Antibody variants against a luciferase domain-containing protein

Target, a luciferase domain-containing protein: MTAAHRAMALLETWPNLVSGPPRCTVGHAFASAGHEIVHFHSDDSADLYLTRTAVERLLPQFAHATAIRVRPGASWITVLLDCDADVQLLLGLVSVALKEHGAVTPRRPSPPCDWERPPVVPGPRPGAARRMVDRLMPHAH

Starting antibody Fv, numbered sequentially along each chain: VH: QITLKESGPTLVKPTQTLTLTCTFSGFSLSNPEVYASWIRQPPGKALEWLASIYANDSKNYNPSLKSRLTVTKDTSKNQVVLTMTNMDPVDTATYYCARAFINIFDYWGQGTLVTVSS VL: DIQMTQSPSSLSTSVGDRVTITCRASQDIFHKLAWYQQKPGKAPKLLIYDADKLESGVASRFSGSGSGTDFTFTISSLQPEDVATYFCQQHLFVPVTFGQGTKLEIK

The two are predicted to dock like this:
Amino acid sequence: MTAAHRAMALLETWPNLVSGPPRCTVGHAFASAGHEIVHFHSDDSADLYLTRTAVERLLPQFAHATAIRVRPGASWITVLLDCDADVQLLLGLVSVALKEHGAVTPRRPSPPCDWERPPVVPGPRPGAARRMVDRLMPHAH
Amino acid sequence: QITLKESGPTLVKPTQTLTLTCTFSGFSLSNPEVYASWIRQPPGKALEWLASIYANDSKNYNPSLKSRLTVTKDTSKNQVVLTMTNMDPVDTATYYCARAFINIFDYWGQGTLVTVSS
Amino acid sequence: DIQMTQSPSSLSTSVGDRVTITCRASQDIFHKLAWYQQKPGKAPKLLIYDADKLESGVASRFSGSGSGTDFTFTISSLQPEDVATYFCQQHLFVPVTFGQGTKLEIK
């Protein structure tokens, strides 16, 4: 059983999530209150819908989170799922996403997950931590 | 009903290797919803997470101590084992095992004080 | 690593009083903050996770609030059995890190 399958099995037990096909038509999704929160397009990663503000709040910390990939300006992030520690990180971030979306009344459809565009290692603060992030590629434990 | 208990030496000399065993009951490490962790507390100081071991036998270590730590499990015996090499007096602490989920620790052993001195 | 700083380091108050302890994270941890109680010579006991979620079997006089970097733990009416050290823990990223603790005593 892959880490992605273990993550899906655990998320199926969450009472505030509903599983089903994603709007992008590829893979499997979990949704809450009309928002698709997480998509699984492969056996080795998940795409997580956060608010744009939440992604911006997370960016300064991504130099220390080797499992996280981003797309500039996007509200979705990618969590690499290589081991069970990554699954636990994903579950914690789904909890964040649920709280952030639950704090506001839904007004529009979620943006597309853009899963076909490869995500990148997050940029550190200018000038400071870029070399450290480069040393952590590919994803390592 | 859920219990954990640490066992092992209480006195270790500098440079020696510490081996601690956690024996637990009331849950299974075959269940992917939970995992086991080792945490220590030097006298009068904050708790420090050391290592976690998961149902699929993957492991995660505190980066500051990773070269000195090994964690293993024996699911059939309900045991988790921590090995820490090259002990030093600054490693004197109470060592706890705990059940974990989503990076929090809901059940703890009583702890065992390990003193490192000549 | 995310540093957790608690205030105050110790507190002495009377039975029935409201107790407030604060915890600050060096980085944004959203609501991923837990609170533990530890009595002398005993293991920690989980009280609160996700900033405000009370663990099963924990008395309702304990509560938590906050998000981002600033968090508050409250005992609404102090009881004699609440004498302990209390500490926070961020649970967003590994290595998970703990506050240094707040020792609570009764006058």

Nothing was measured; all structures and outcomes here were computed predictions.

Variant 1. With light-chain Phe30 to Thr and Asp52 to Glu, predicted affinity fell far below that of the starting design, the first incumbent. Phe30 in CDR-L1 had covered the target's helical residues Ala54, Arg57, Leu58, Val96 and Glu100, while Asp52 had formed a salt bridge with target Lys99. The variant could not be placed reliably, but threonine may have covered too little surface, or the longer glutamate may have fitted poorly.

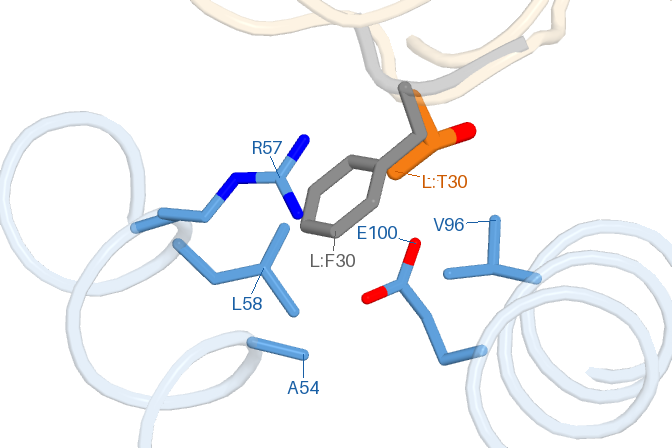
Light-chain Phe30 (gray) to Thr (orange), overlaid on the incumbent's pose beside target Arg57, Leu58 and Val96 (blue). These views use one predicted model apiece and draw its polar contacts as dashes; the discussion ignores those that don't recur across predictions.

Variant 2. Carrying heavy-chain Ile102 to Lys and light-chain Phe30 to Leu and Phe93 to Leu, the design ranked far below the incumbent in predicted binding. Ile102 in CDR-H3 had rested against target Leu91, and Phe93 in CDR-L3 against target Leu58, Gln61, Ile68 and Leu89. No dependable complex emerged; a charge beside leucine and two lost rings were plausible costs.

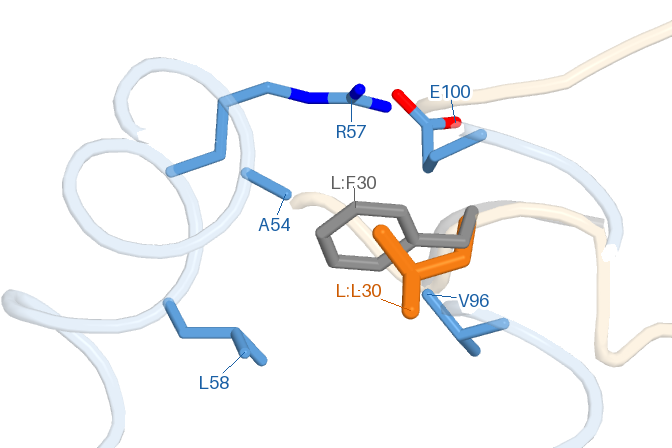
Light-chain Phe30 to Leu, overlaid on the incumbent's pose near target Arg57, Leu58 and Val96.

Variant 3. The predicted consequence of heavy-chain Tyr35 to Phe and light-chain Lys32 to Leu was greatly weakened binding. Tyr35 had contacted target Gln88, while Lys32 had lain against target Gly92 and Val96 and hydrogen-bonded to Ser95. Both replacements removed polar groups facing this helix, which may have mattered, although the new arrangement was uncertain.

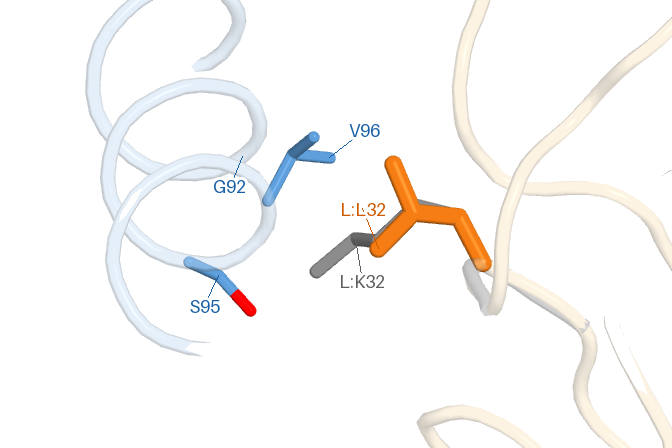
Light-chain Lys32 to Leu, overlaid on the incumbent's pose near target Gly92, Ser95 and Val96.

Variant 4. Heavy-chain Glu33 to Asp with light-chain Phe93 to Leu was modelled as sharply affinity-lowering. Glu33 in CDR-H1 had touched target Leu10. Both side chains became shorter and perhaps failed to reach their hydrophobic partners, but there was no trustworthy structure to confirm this.

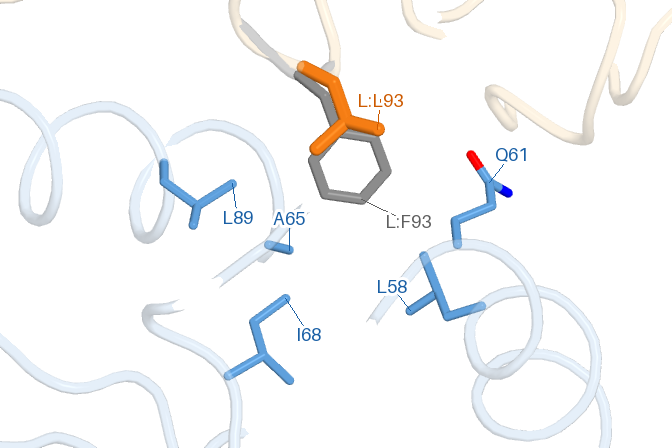
Light-chain Phe93 to Leu, overlaid on the incumbent's pose near target Leu58, Gln61, Ile68 and Leu89.

Variant 5. Were heavy-chain Asn60 to Val and light-chain Phe30 to Leu and Phe93 to Leu adopted, the target was expected to be held more weakly. Heavy-chain position 60 only grazed target Ala85 either way. Of the rings' target contacts, Leu30 kept Leu58 and Val96, and Leu93 only Gln61. New contacts from light-chain Lys32 to the target's Gly92 backbone and from light-chain Leu92 to target Gln61 apparently did not compensate.

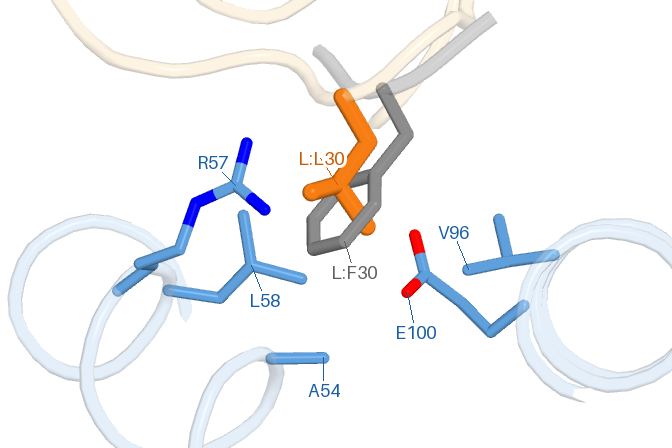
Light-chain Phe30 to Leu beside target Ala54, Arg57, Leu58, Val96 and Glu100.

Variant 6. Should the binder carry heavy-chain Phe101 to Gly and light-chain Leu92 to Met and Phe93 to Tyr, its affinity was predicted to fall steeply. Phe101 and Leu92 had only brushed the target. Glycine may have loosened CDR-H3, or tyrosine's hydroxyl may have suited the nonpolar patch at target Ile68 and Leu89 poorly; the binding geometry remained unresolved.

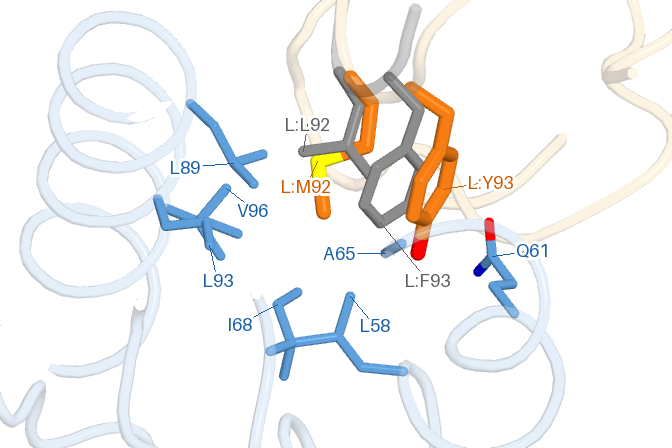
Light-chain Phe93 to Tyr and Leu92 to Met, overlaid on the incumbent's pose near target Leu58, Ile68 and Leu89.

Variant 7. After heavy-chain Glu33 to Leu and Tyr54 to Asn, computed affinity decreased greatly. Tyr54 in CDR-H2 had spanned target Asp84, Ala85 and Gln88, a surface that asparagine probably could not cover. Without a credible complex, the effect of a nonpolar side chain beside target Leu10 stayed unknown.

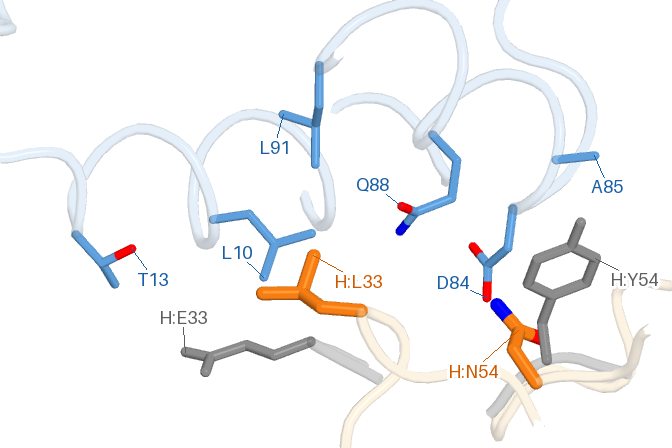
Heavy-chain Glu33 to Leu and Tyr54 to Asn, overlaid on the incumbent's pose near target Leu10, Asp84, Ala85 and Gln88.

Variant 8. With heavy-chain Tyr54 to Lys and Ala55 to Leu, plus light-chain Lys32 to Thr, predicted binding ranked far below the incumbent's. Ala55 had scarcely reached target Asp84. No clear placement resulted, leaving added bulk there, the lost tyrosine ring and threonine's short reach toward target Ser95 as possible causes.

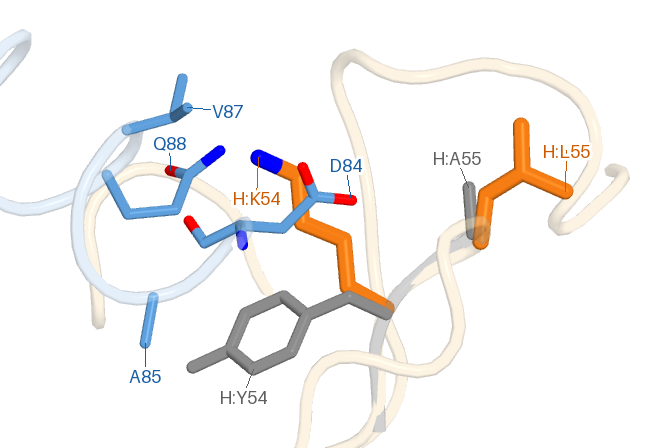
Heavy-chain Tyr54 to Lys and Ala55 to Leu, overlaid on the incumbent's pose near target Asp84, Ala85 and Gln88.

Variant 9. The modelled consequence of light-chain Phe30 to Ser, Lys53 to Gly and Phe93 to Tyr was much weaker binding. Lys53 in CDR-L2 had made no lasting target contact. The structure was uncertain, but both residues flanking target Leu58 became more polar, which plausibly cost hydrophobic packing.

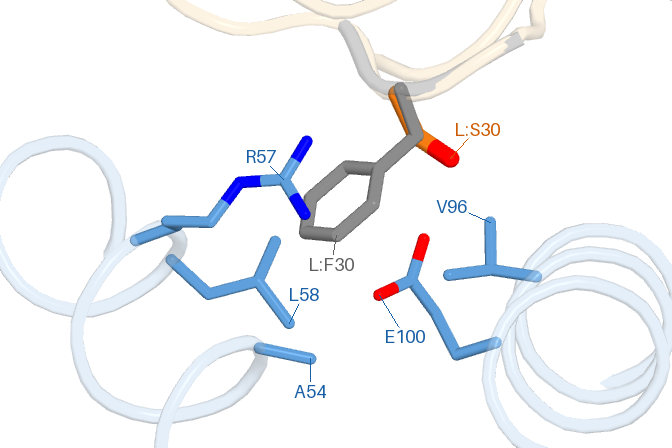
Light-chain Phe30 to Ser, overlaid on the incumbent's pose near target Arg57, Leu58 and Val96.

Variant 10. The combination of light-chain Phe30 to Leu, His31 to Phe and Phe93 to Leu was predicted to enhance affinity and became the incumbent. Phe31 lost histidine's hydrogen bond to target Ser95 but still lay against Val96 and Lys99. Leu30 met target Arg57 and Leu58, and Leu93 met target Gln61 and Ala65. Light-chain Leu92 gained packing with target Leu58 and Gln61, as did heavy-chain Ile102 with target Gly92. Variant 5 had the same two leucines, suggesting that the more hydrophobic ring at position 31 helped, though that variant's heavy-chain replacement prevented a clean comparison.

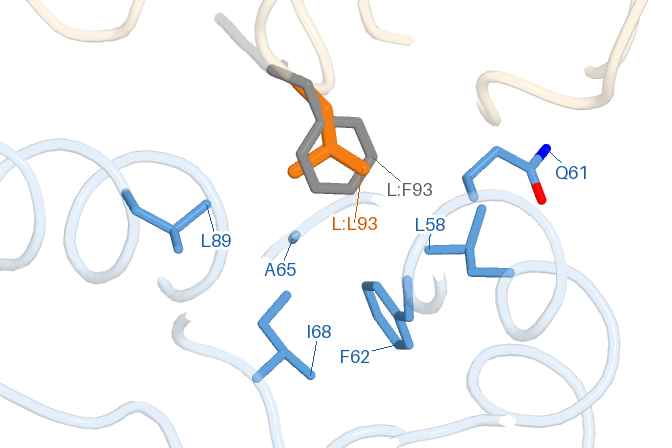
Light-chain Phe93 to Leu beside target Leu58, Gln61, Ala65 and Ile68.

Variant 11. Were heavy-chain Asn56 to Asp and light-chain Lys53 to Asp adopted, the target was expected to be held more tightly, and both were carried forward. Asp56 in CDR-H2 kept asparagine's packing against target Cys83 and Asp84 and its hydrogen bonds with the latter. It added a salt bridge to target Arg6, despite Asp84's nearby like charge. Asp53 paired with target Lys99, which lysine would tend to repel. Light-chain Asp50 gained contacts with target Ser95 and Lys99, and light-chain Lys32 with target Gly92, while light-chain Phe31 left target Val96. Better charge matching was the likely explanation, with neither replacement tested alone.

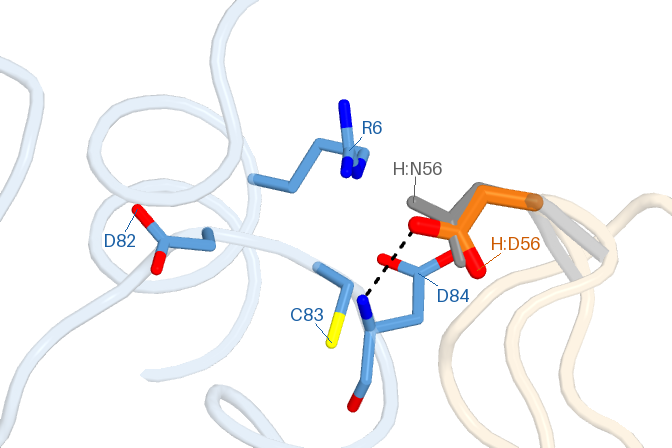
Heavy-chain Asn56 to Asp beside target Arg6, Cys83 and Asp84.

Variant 12. Should the binder carry heavy-chain Tyr54 to Arg and light-chain Leu30 to Ser and Leu93 to Gly, its affinity was predicted to drop far below the new incumbent's. Leu30 had by then covered target Leu58 and Val96, and Leu93 target Gln61 and Ala65. Removing both along with the tyrosine ring probably stripped too much packing, though no convincing complex was obtained.

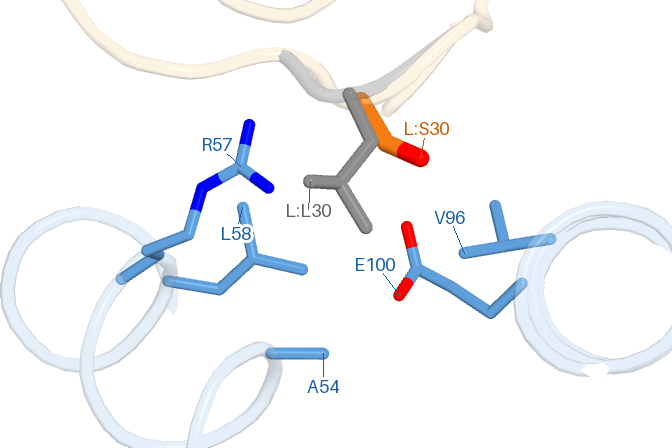
Light-chain Leu30 to Ser, overlaid on the incumbent's pose near target Leu58 and Val96.

Variant 13. Following heavy-chain Asp56 to Gly and light-chain Phe31 to Trp, predicted affinity decreased. Glycine kept only a backbone hydrogen bond to target Asp84, losing the packing and the salt bridge to target Arg6. Phe31 had touched target Lys99 and Glu100, whereas the larger tryptophan touched only Lys99. Either loss could have contributed.

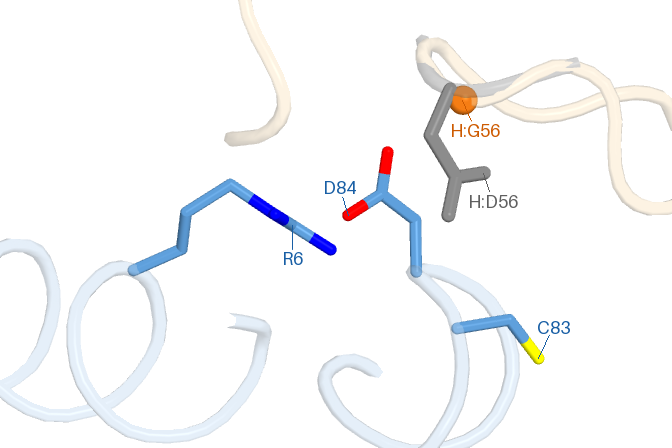
Heavy-chain Asp56 to Gly beside target Arg6, Cys83 and Asp84.

Variant 14. With light-chain Lys32 to Gln and Asp53 to Tyr, predicted binding ranked alongside that of the incumbent, which was retained. Gln32 still touched target Val96 but lacked lysine's hydrogen bonds to target Gly92 and Ser95, and Tyr53 gave up the salt bridge to target Lys99. Light-chain Asp50 exchanged its packing against Lys99 for a backbone hydrogen bond. The contacts did not explain why these losses cost so little.

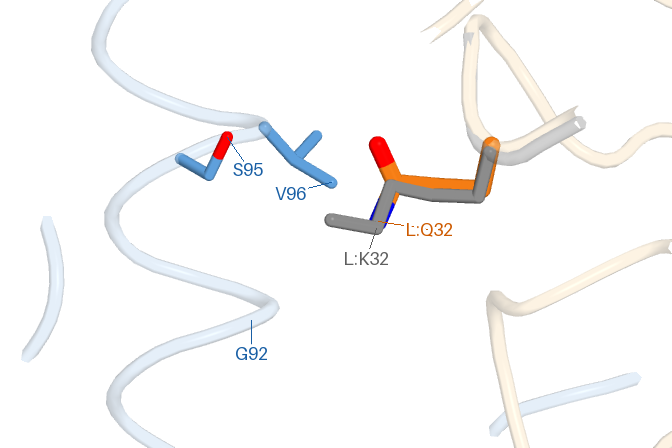
Light-chain Lys32 to Gln beside target Gly92, Ser95 and Val96.

Variant 11 was the best overall, with a confidently modelled interface and predicted binding far above the start. It carried heavy-chain Asn56 to Asp and light-chain Phe30 to Leu, His31 to Phe, Lys53 to Asp and Phe93 to Leu.

Final design: VH: QITLKESGPTLVKPTQTLTLTCTFSGFSLSNPEVYASWIRQPPGKALEWLASIYADDSKNYNPSLKSRLTVTKDTSKNQVVLTMTNMDPVDTATYYCARAFINIFDYWGQGTLVTVSS VL: DIQMTQSPSSLSTSVGDRVTITCRASQDILFKLAWYQQKPGKAPKLLIYDADDLESGVASRFSGSGSGTDFTFTISSLQPEDVATYFCQQHLLVPVTFGQGTKLEIK

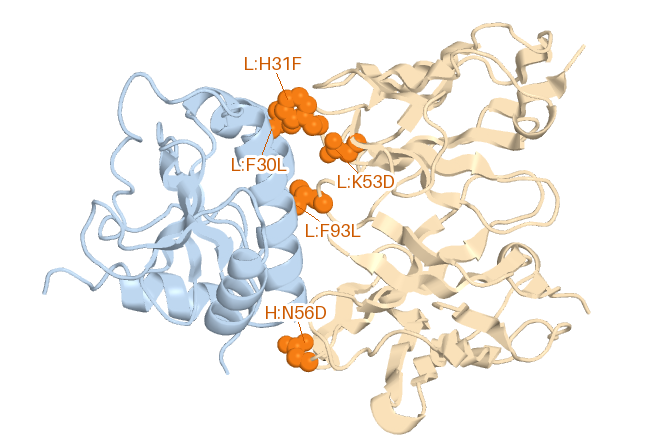
The final complex, with the target pale blue, the binder pale orange and side chains that differ from the start as orange spheres.

The predictions favored hydrophobic cover on the target's helices, with acidic side chains facing its basic residues. On the light chain, that meant Leu30 over target Leu58 and Val96, Phe31 against target Lys99 and Glu100, and Leu92 and Leu93 around target Gln61. Leucines at positions 30 and 93 came out ahead only alongside Phe31. Light-chain Asp28 paired with target Arg57, and light-chain Asp52 and Asp53 with target Lys99, although Asp53 and light-chain Lys32 could be exchanged together without evident cost. On the heavy chain, the favored design kept aromatic Tyr35 and Tyr54 against target Gln88, nonpolar Ile102 against target Leu91, and acidic Asp56 beside target Arg6.

The predictions disfavored variants with small polar residues at light-chain position 30, tyrosine or glycine at light-chain position 93, or asparagine, lysine or arginine at heavy-chain position 54. Each of these came with other replacements, so the cautions apply most firmly to the combinations tried.